The target is a bacterial DUF4258 domain-containing protein.

Target sequence: MEIIYRQHAIKRMHERGISEEEIEQAIASGAVIENYPNDTPFASALLLGMAGARAIHVVFADDFQDDIRIIITVYVPDCTIWNEDLKTRRQI

Starting nanobody, numbered sequentially along the chain: EVQLQASGGGLVQAGGSLRLSCAASRSLSSFAYMGWYRQAPGKQRELVASITSRGYTYYPDSVKGRFAISRDNAENTVYLQMNSLKPEDTAVYYCNTIDYGRRQFWGQGTQVTVSS

Predicted starting complex, target first:
């Protein structure tokens, strides 16, 4: 499966210093924590993984017809939105 | 220690072109990212071009189609080709690199002034 990056993802990766290799490692050892089956053109998912010692969230979608994974965005989880496990959203 | 030397700025008429250069003191292969930021007076600094080690590029919509980032690994130099320049492109331009340890390196700014 080939990995490609949307423009917004490349911008965030540059700003945060997260290499392509770190994204691949985070995906390989991480866990999907939310699914967005109604996203278009492809269903997307939110993954929690590690970039070195730093936890990150990766939003991706798979195009199974072309066998590609599209990295939509990457960010460091905001602790005002996410609980300490970085997997569940805080209740408002 | 990494030194980045930016050059190529100047005054140009609207519609003109400039090419910025950024010479690195170390092999470009040691960087995960190479790019250019700009900052106009009173504005936040913005990323206007990025290239990953694998050659993926990023441009914001404001410069897409007019700016092109490239690199010459033999010369350890990153370039920004700026075409169809507009007065809104007037800013100080900075080259930036990031290594695989997340350390950031910055060149000195080079002024680009686009007259109408």
């Amino acid at each position: 499966m080939e990995i490609i990056y949307r423009q917004h993802a490349i911008k965030r990766m540059h700003e945060r210093g997260i290499s392509e290799e770190e994204i691949e490692q985070a995906i390989a050892s991480g866990a999907v924590i939310e699914n967005y089956p109604n996203d278009t053109p492809f269903a997307s998912a939110l993954l929690l993984g590690m970039a070195g010692a730093r936890a990150i969230h990766v939003v991706f979608a798979d195009d199974f017809q072309d066998d590609i994974r599209i990295i939509i965005t990457v960010y460091v989880p905001d602790c005002t939105i996410w609980n300490e496990d970085l997997k569940t959203r805080r209740q408002i | 220690e990494v030194q980045l030397q930016a050059s190529g700025g100047g005054l140009v008429q609207a519609g003109g072109s400039l090419r910025l250069s950024c010479a690195a003191s170390r092999s470009l292969s040691s960087f995960a990212y190479m790019g250019w930021y700009r900052q106009a007076p009173g504005k936040q600094r913005e990323l206007v071009a990025s290239i990953t080690s694998r050659g993926y590029t990023y441009y914001p919509d404001s410069v897409k189609g007019r700016f092109a980032i490239s690199r010459d690994n033999a010369e350890n130099t990153v370039y920004l080709q700026m075409n169809s320049l507009k007065p809104e492109d007037t800013a100080v331009y900075y080259c930036n690199t990031i290594d695989y340890g997340r350390r950031q390196f910055w060149g000195q700014g080079t002024q680009v002034t686009v007259s109408s």

All structures and binding outcomes here were computed, and none was measured.

## Round 1: R54N and I98T

Under R54N and I98T, the predicted interface became far weaker. The binder's R54, in CDR2, had formed salt bridges with target E21 and E24, while I98, in CDR3, lay against target H14 and G17. The variant could not be placed reliably, so lost charge and lost nonpolar surface both remained plausible causes.

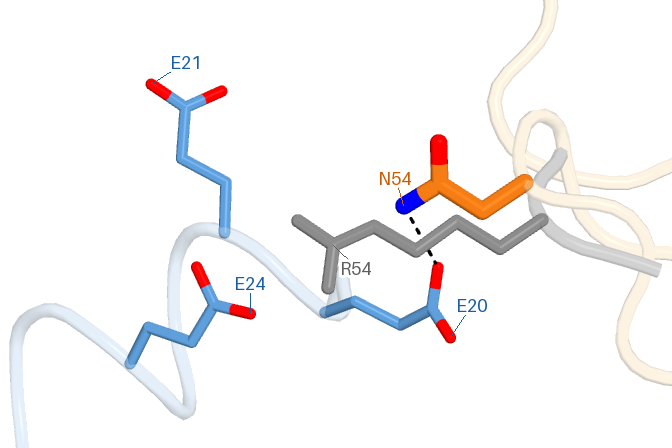
R54N near target E20, E21 and E24, with the old side chain gray, the new one orange and the target blue. Each close-up shows one of several predicted models, with close polar atoms joined by dashes; some don't hold up in repeat predictions, and the text doesn't count them.

## Round 2: Y33N

After Y33N, predicted affinity was higher. The CDR1 tyrosine had spread across target M13, H14 and G17 through S19, hydrogen-bonding to the I18 backbone. Asparagine kept that bond and added one to the M13 backbone, and the binder's framework Y37 gained contact with target H14. A smaller side chain may have let the surfaces settle together. This became the working design.

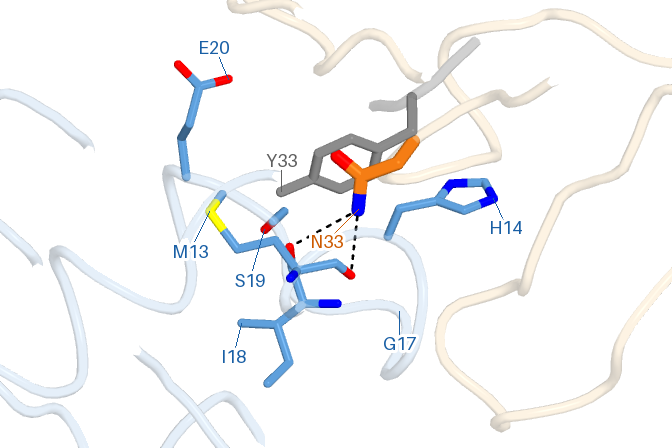
Y33N beside target M13, H14 and G17 through E20.

## Round 3: M34H

Modelled affinity after M34H stood about level with that of the working design. Both side chains only grazed target H14, which probably explains the indifference, although the binder's N33 lost its bond to target M13. The swap was not kept.

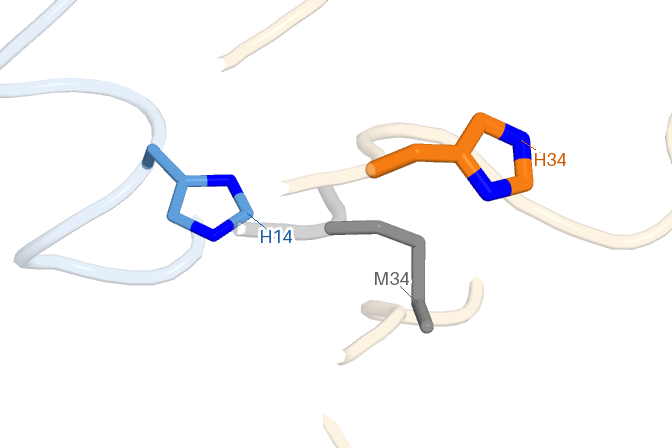
M34H near target H14.

## Round 4: N96Y

Were the binder to take on N96Y, the predicted result would be a large loss of binding. N96, in CDR3, had hydrogen-bonded to target H14. No dependable complex emerged with tyrosine, whose ring probably could not reproduce that short polar contact.

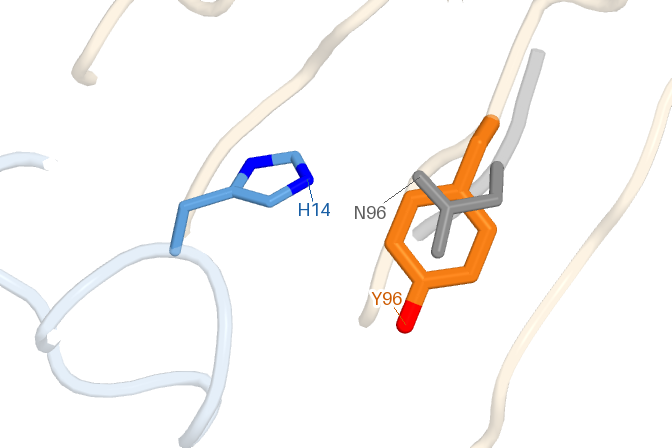
N96Y near target H14.

## Round 5: N96I and Y100V

The computed verdict on N96I with Y100V was a major setback. Isoleucine still touched target H14 but could not hydrogen-bond to it, and valine gave up the contact that Y100 had made with target E22. The blame could not be divided, but both replacements for N96 pointed to the value of its bond.

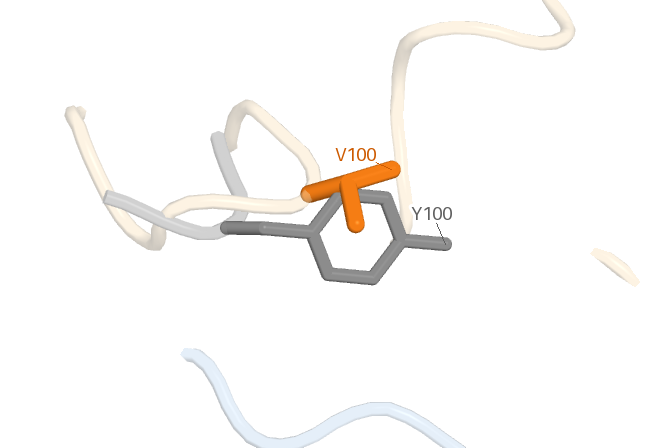
Y100V, with the old binder laid onto the new pose and no target residue close enough to draw.

## Round 6: T52Y and R102D

With T52Y and R102D, the modelled interface weakened sharply, leaving the binder's placement uncertain. Its T52 had hydrogen-bonded to target E20, and its R102 had rested against the target's R54. Aspartate might have relieved that like-charge pairing, but any benefit could have been masked by a tyrosine too bulky for threonine's place.

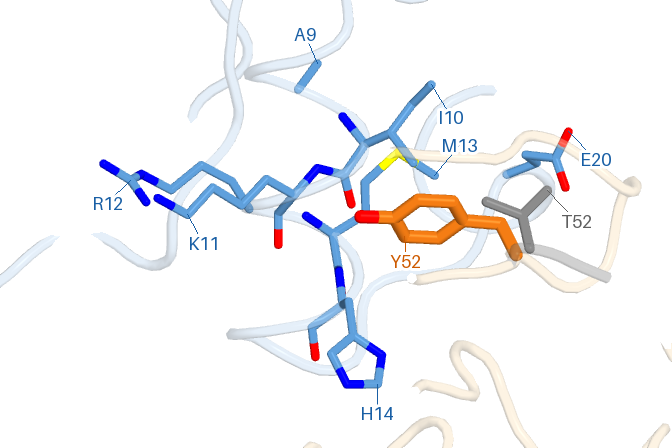
T52Y laid onto the earlier pose, near target A9 through H14 and E20.

## Round 7: N33S and T52I

After N33S and T52I, expected affinity was about the same. Serine traded the bonds to the target's M13 and I18 backbone for one to H14. Isoleucine lost the bond to target E20 but nestled against Y5, M13 and E20, while the binder's R54 shifted a salt bridge from target E21 to E20. Gains apparently offset losses, and neither swap was kept.

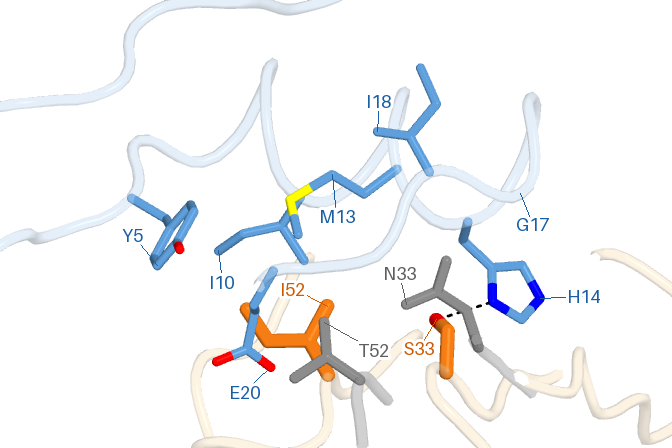
T52I and N33S among target Y5, I10, M13, H14, G17, I18 and E20.

## Round 8: Y58K and I98P

Predicted affinity after Y58K and I98P fell far below that of the working design, with no credible binding arrangement. The binder's Y58, in CDR2, had lain along Q7, I10 and K11 of a target helix, and its I98 against target E15 and G17. Lysine would bring positive charge near target K11, and proline could distort CDR3; either might have done the damage.

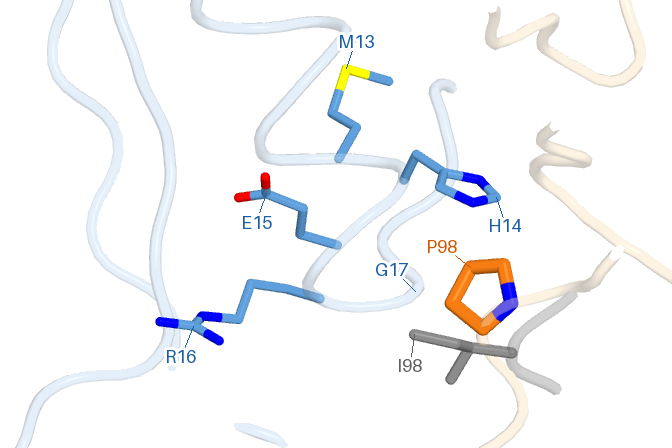
I98P laid onto the earlier pose, near target M13 through G17.

## Round 9: G35L and T52N

Adopting G35L and T52N would, by prediction, cost a great deal of binding. The binder's G35 had sat at the edge of target H14, where leucine might crowd the interface, and T52N altered a hydrogen-bond partner of target E20. The resulting model was too uncertain to separate the effects.

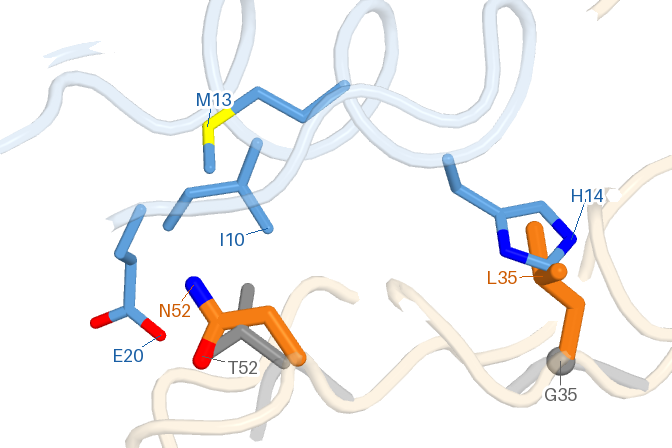
T52N and G35L laid onto the earlier pose, near target I10, M13, H14 and E20.

## Round 10: T52N

T52N alone was a predicted setback. Asparagine still bonded to target E20, but the binder's R54 lost its backbone bond to that residue, and N33 lost its bonds to the target backbone. Threonine's branched shape, which isoleucine shares, may help seat the loop. The drop was smaller than in round 9, suggesting that G35L had added harm of its own.

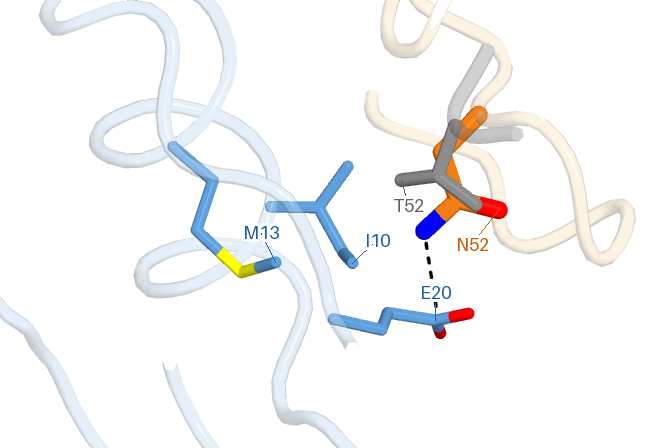
T52N beside target I10, M13 and E20.

## Round 11: S50F and I98S

Under S50F and I98S, the computed interface became much weaker, and no trustworthy pose was found. The binder's small S50 had sat directly against target H14, probably leaving little room for phenylalanine. Serine at 98 also removed the nonpolar bulk facing target E15 and G17, so neither swap could be singled out.

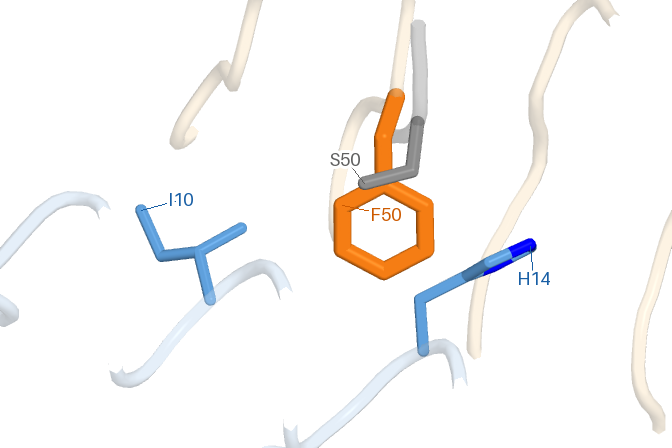
S50F near target I10 and H14.

## Round 12: A32K and M34V

After A32K and M34V, modelled affinity was higher. Alanine had touched only target S19, whereas lysine ran along G17, I18 and S19, hydrogen-bonded to the G17 backbone and formed a salt bridge with E22, despite the target's R54 nearby. Valine, like methionine, merely skimmed target H14. The binder's S50 regained a bond to H14, while N33 lost those to target M13 and I18. Lysine seemed the likelier contributor, though it was not tested alone, and both swaps entered the working design.

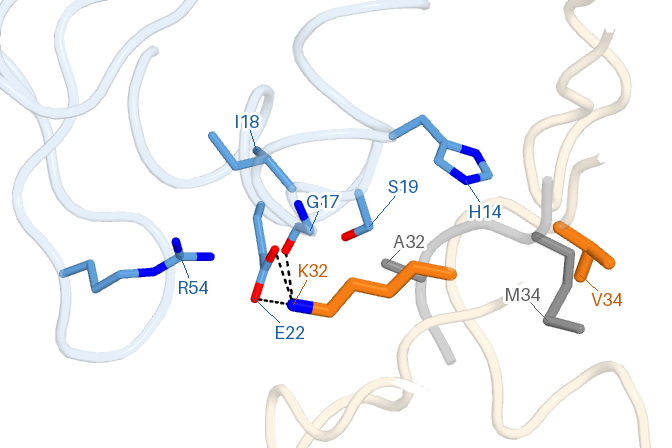
A32K and M34V near target H14, G17, I18, S19, E22 and R54.

## Round 13: V34Y and S53D

Expected affinity after V34Y and S53D stood below that of the working design. Position 34 remained marginal to the interface, but the binder's S53 had hydrogen-bonded to target E20, and aspartate hardly reached it. Repulsion between carboxylates was a plausible cause, though tyrosine may also have disturbed CDR1, where K32 lost some contact with the target.

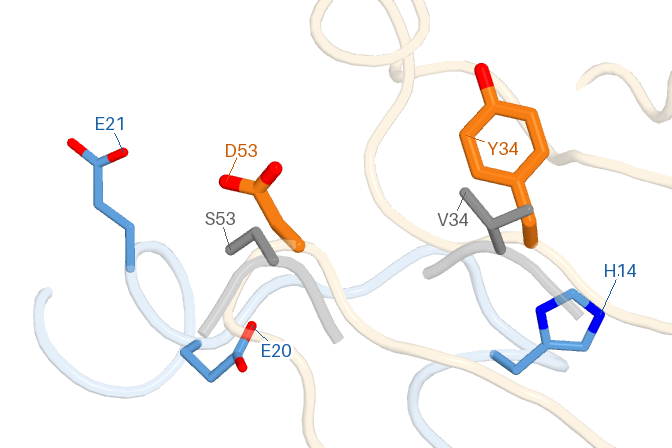
S53D and V34Y near target H14, E20 and E21.

## Round 14: S53R and Y58N

Were the binder to carry S53R and Y58N, the predicted result would be a severe loss of binding. Arginine suited target E20 in charge but was much longer than the serine bonded to it, and asparagine removed the ring covering target Q7, I10 and K11. Without a reliable complex, the cause remained open.

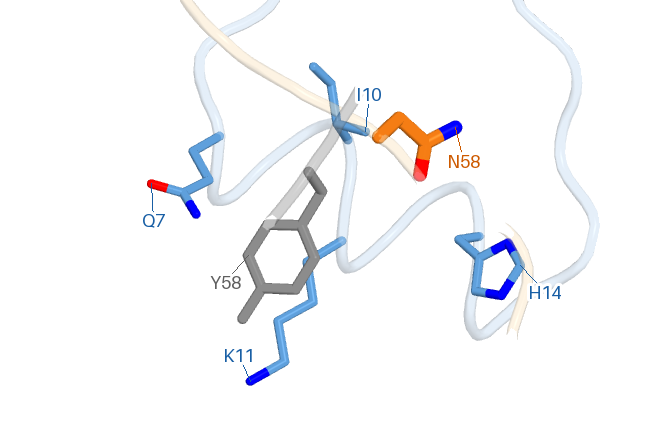
Y58N near target Q7, I10, K11 and H14.

## Round 15: Y56N and R103N

The computed verdict on Y56N with R103N was an improvement. The binder's Y56 had bonded to the target's I3 backbone and leaned on Y5 and I10. Asparagine instead joined the CDR2 residues hydrogen-bonding to target E20, a natural partner for its amide. Position 103 made no lasting contact before or after, so Y56N was the more obvious explanation, though an indirect effect of R103N was possible. Both were carried forward.

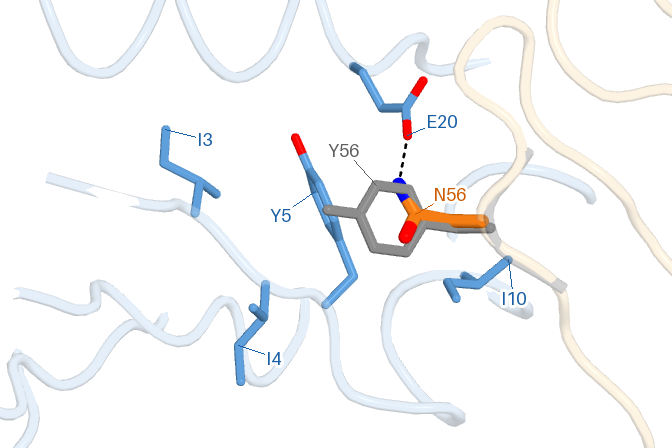
Y56N near target I3, I4, Y5, I10 and E20.

## Round 16: Y58K and Y100S

Under Y58K and Y100S, the predicted interface became far weaker, and the binder found no well-defined position. The swaps removed the rings resting on target Q7, I10 and K11 and on target S19, respectively. Neither was isolated, but replacing Y58 had again accompanied a collapse.

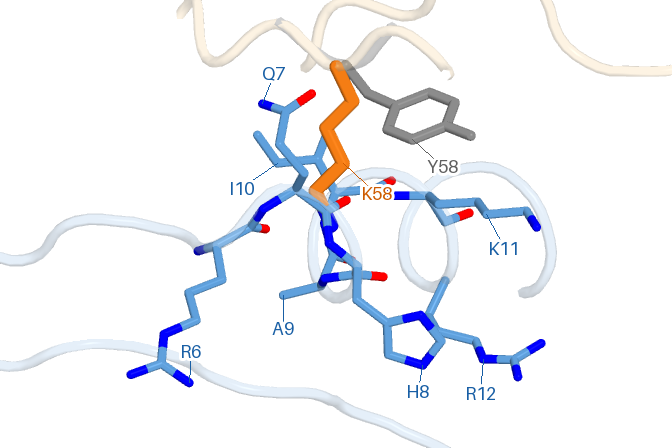
Y58K laid onto the earlier pose, near target R6 through R12.

## Round 17: Y58N

After Y58N alone, computed affinity was much lower, and the pose was again unresolved. Asparagine probably could not replace the broad ring lying over target I10 and the aliphatic parts of Q7 and K11. Losing Y58 might therefore have been enough to explain rounds 8, 14 and 16.

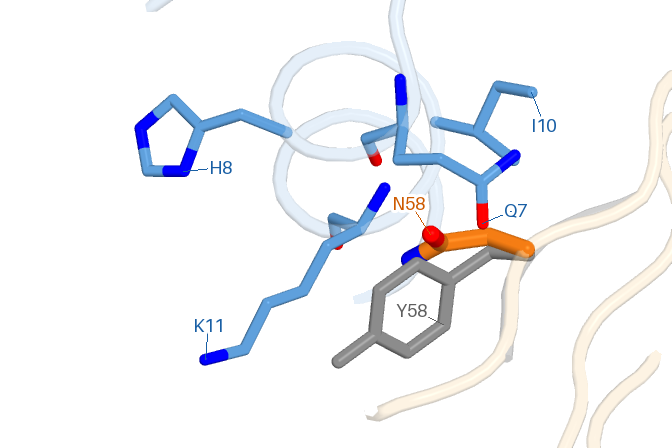
Y58N laid onto the earlier pose, near target Q7, H8, I10 and K11.

## Round 18: T57L

Predicted affinity after T57L stood roughly level with that of the working design. Both residues bonded to target Q7 through their backbone, so the side chain probably mattered little. The swap was not kept.

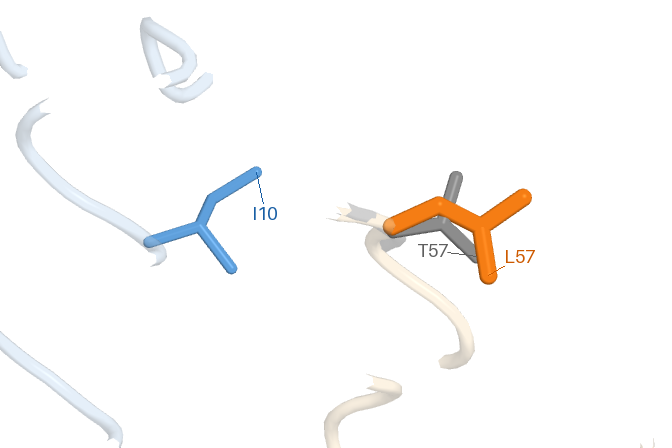
T57L near target I10.

## The final design

The best design came from round 15 and carried A32K, Y33N, M34V, Y56N and R103N. It was predicted to bind far better than the starting nanobody, with a confidently modelled interface.

Final sequence: EVQLQASGGGLVQAGGSLRLSCAASRSLSSFKNVGWYRQAPGKQRELVASITSRGNTYYPDSVKGRFAISRDNAENTVYLQMNSLKPEDTAVYYCNTIDYGRNQFWGQGTQVTVSS

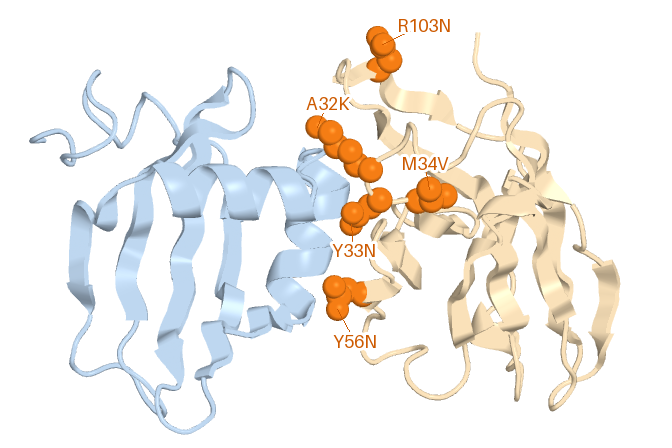
The final complex, with the target pale blue, the binder pale orange and the changed side chains as orange spheres.

## What this target wants

The predictions favor keeping the binder's aromatic Y58 over target Q7, I10 and K11, and surrounding target H14 with compact polar residues at binder positions 33, 50 and 96. Target E20 appears best served by short hydrogen-bond donors, the binder's T52, S53 and N56, while positive side chains at binder positions 32 and 54 pair with target E22 and E24. I98 and Y100 seem worth keeping against target G17 and S19, although neither was changed alone. Binder positions 34 and 57 look more permissive.

The predictions disfavor replacing Y58, giving up N96's hydrogen bond, or putting asparagine at 52. Less certainly, since these swaps came in pairs, they argue against bulky side chains at binder positions 35, 50 and 52, and against an acidic residue facing target E20.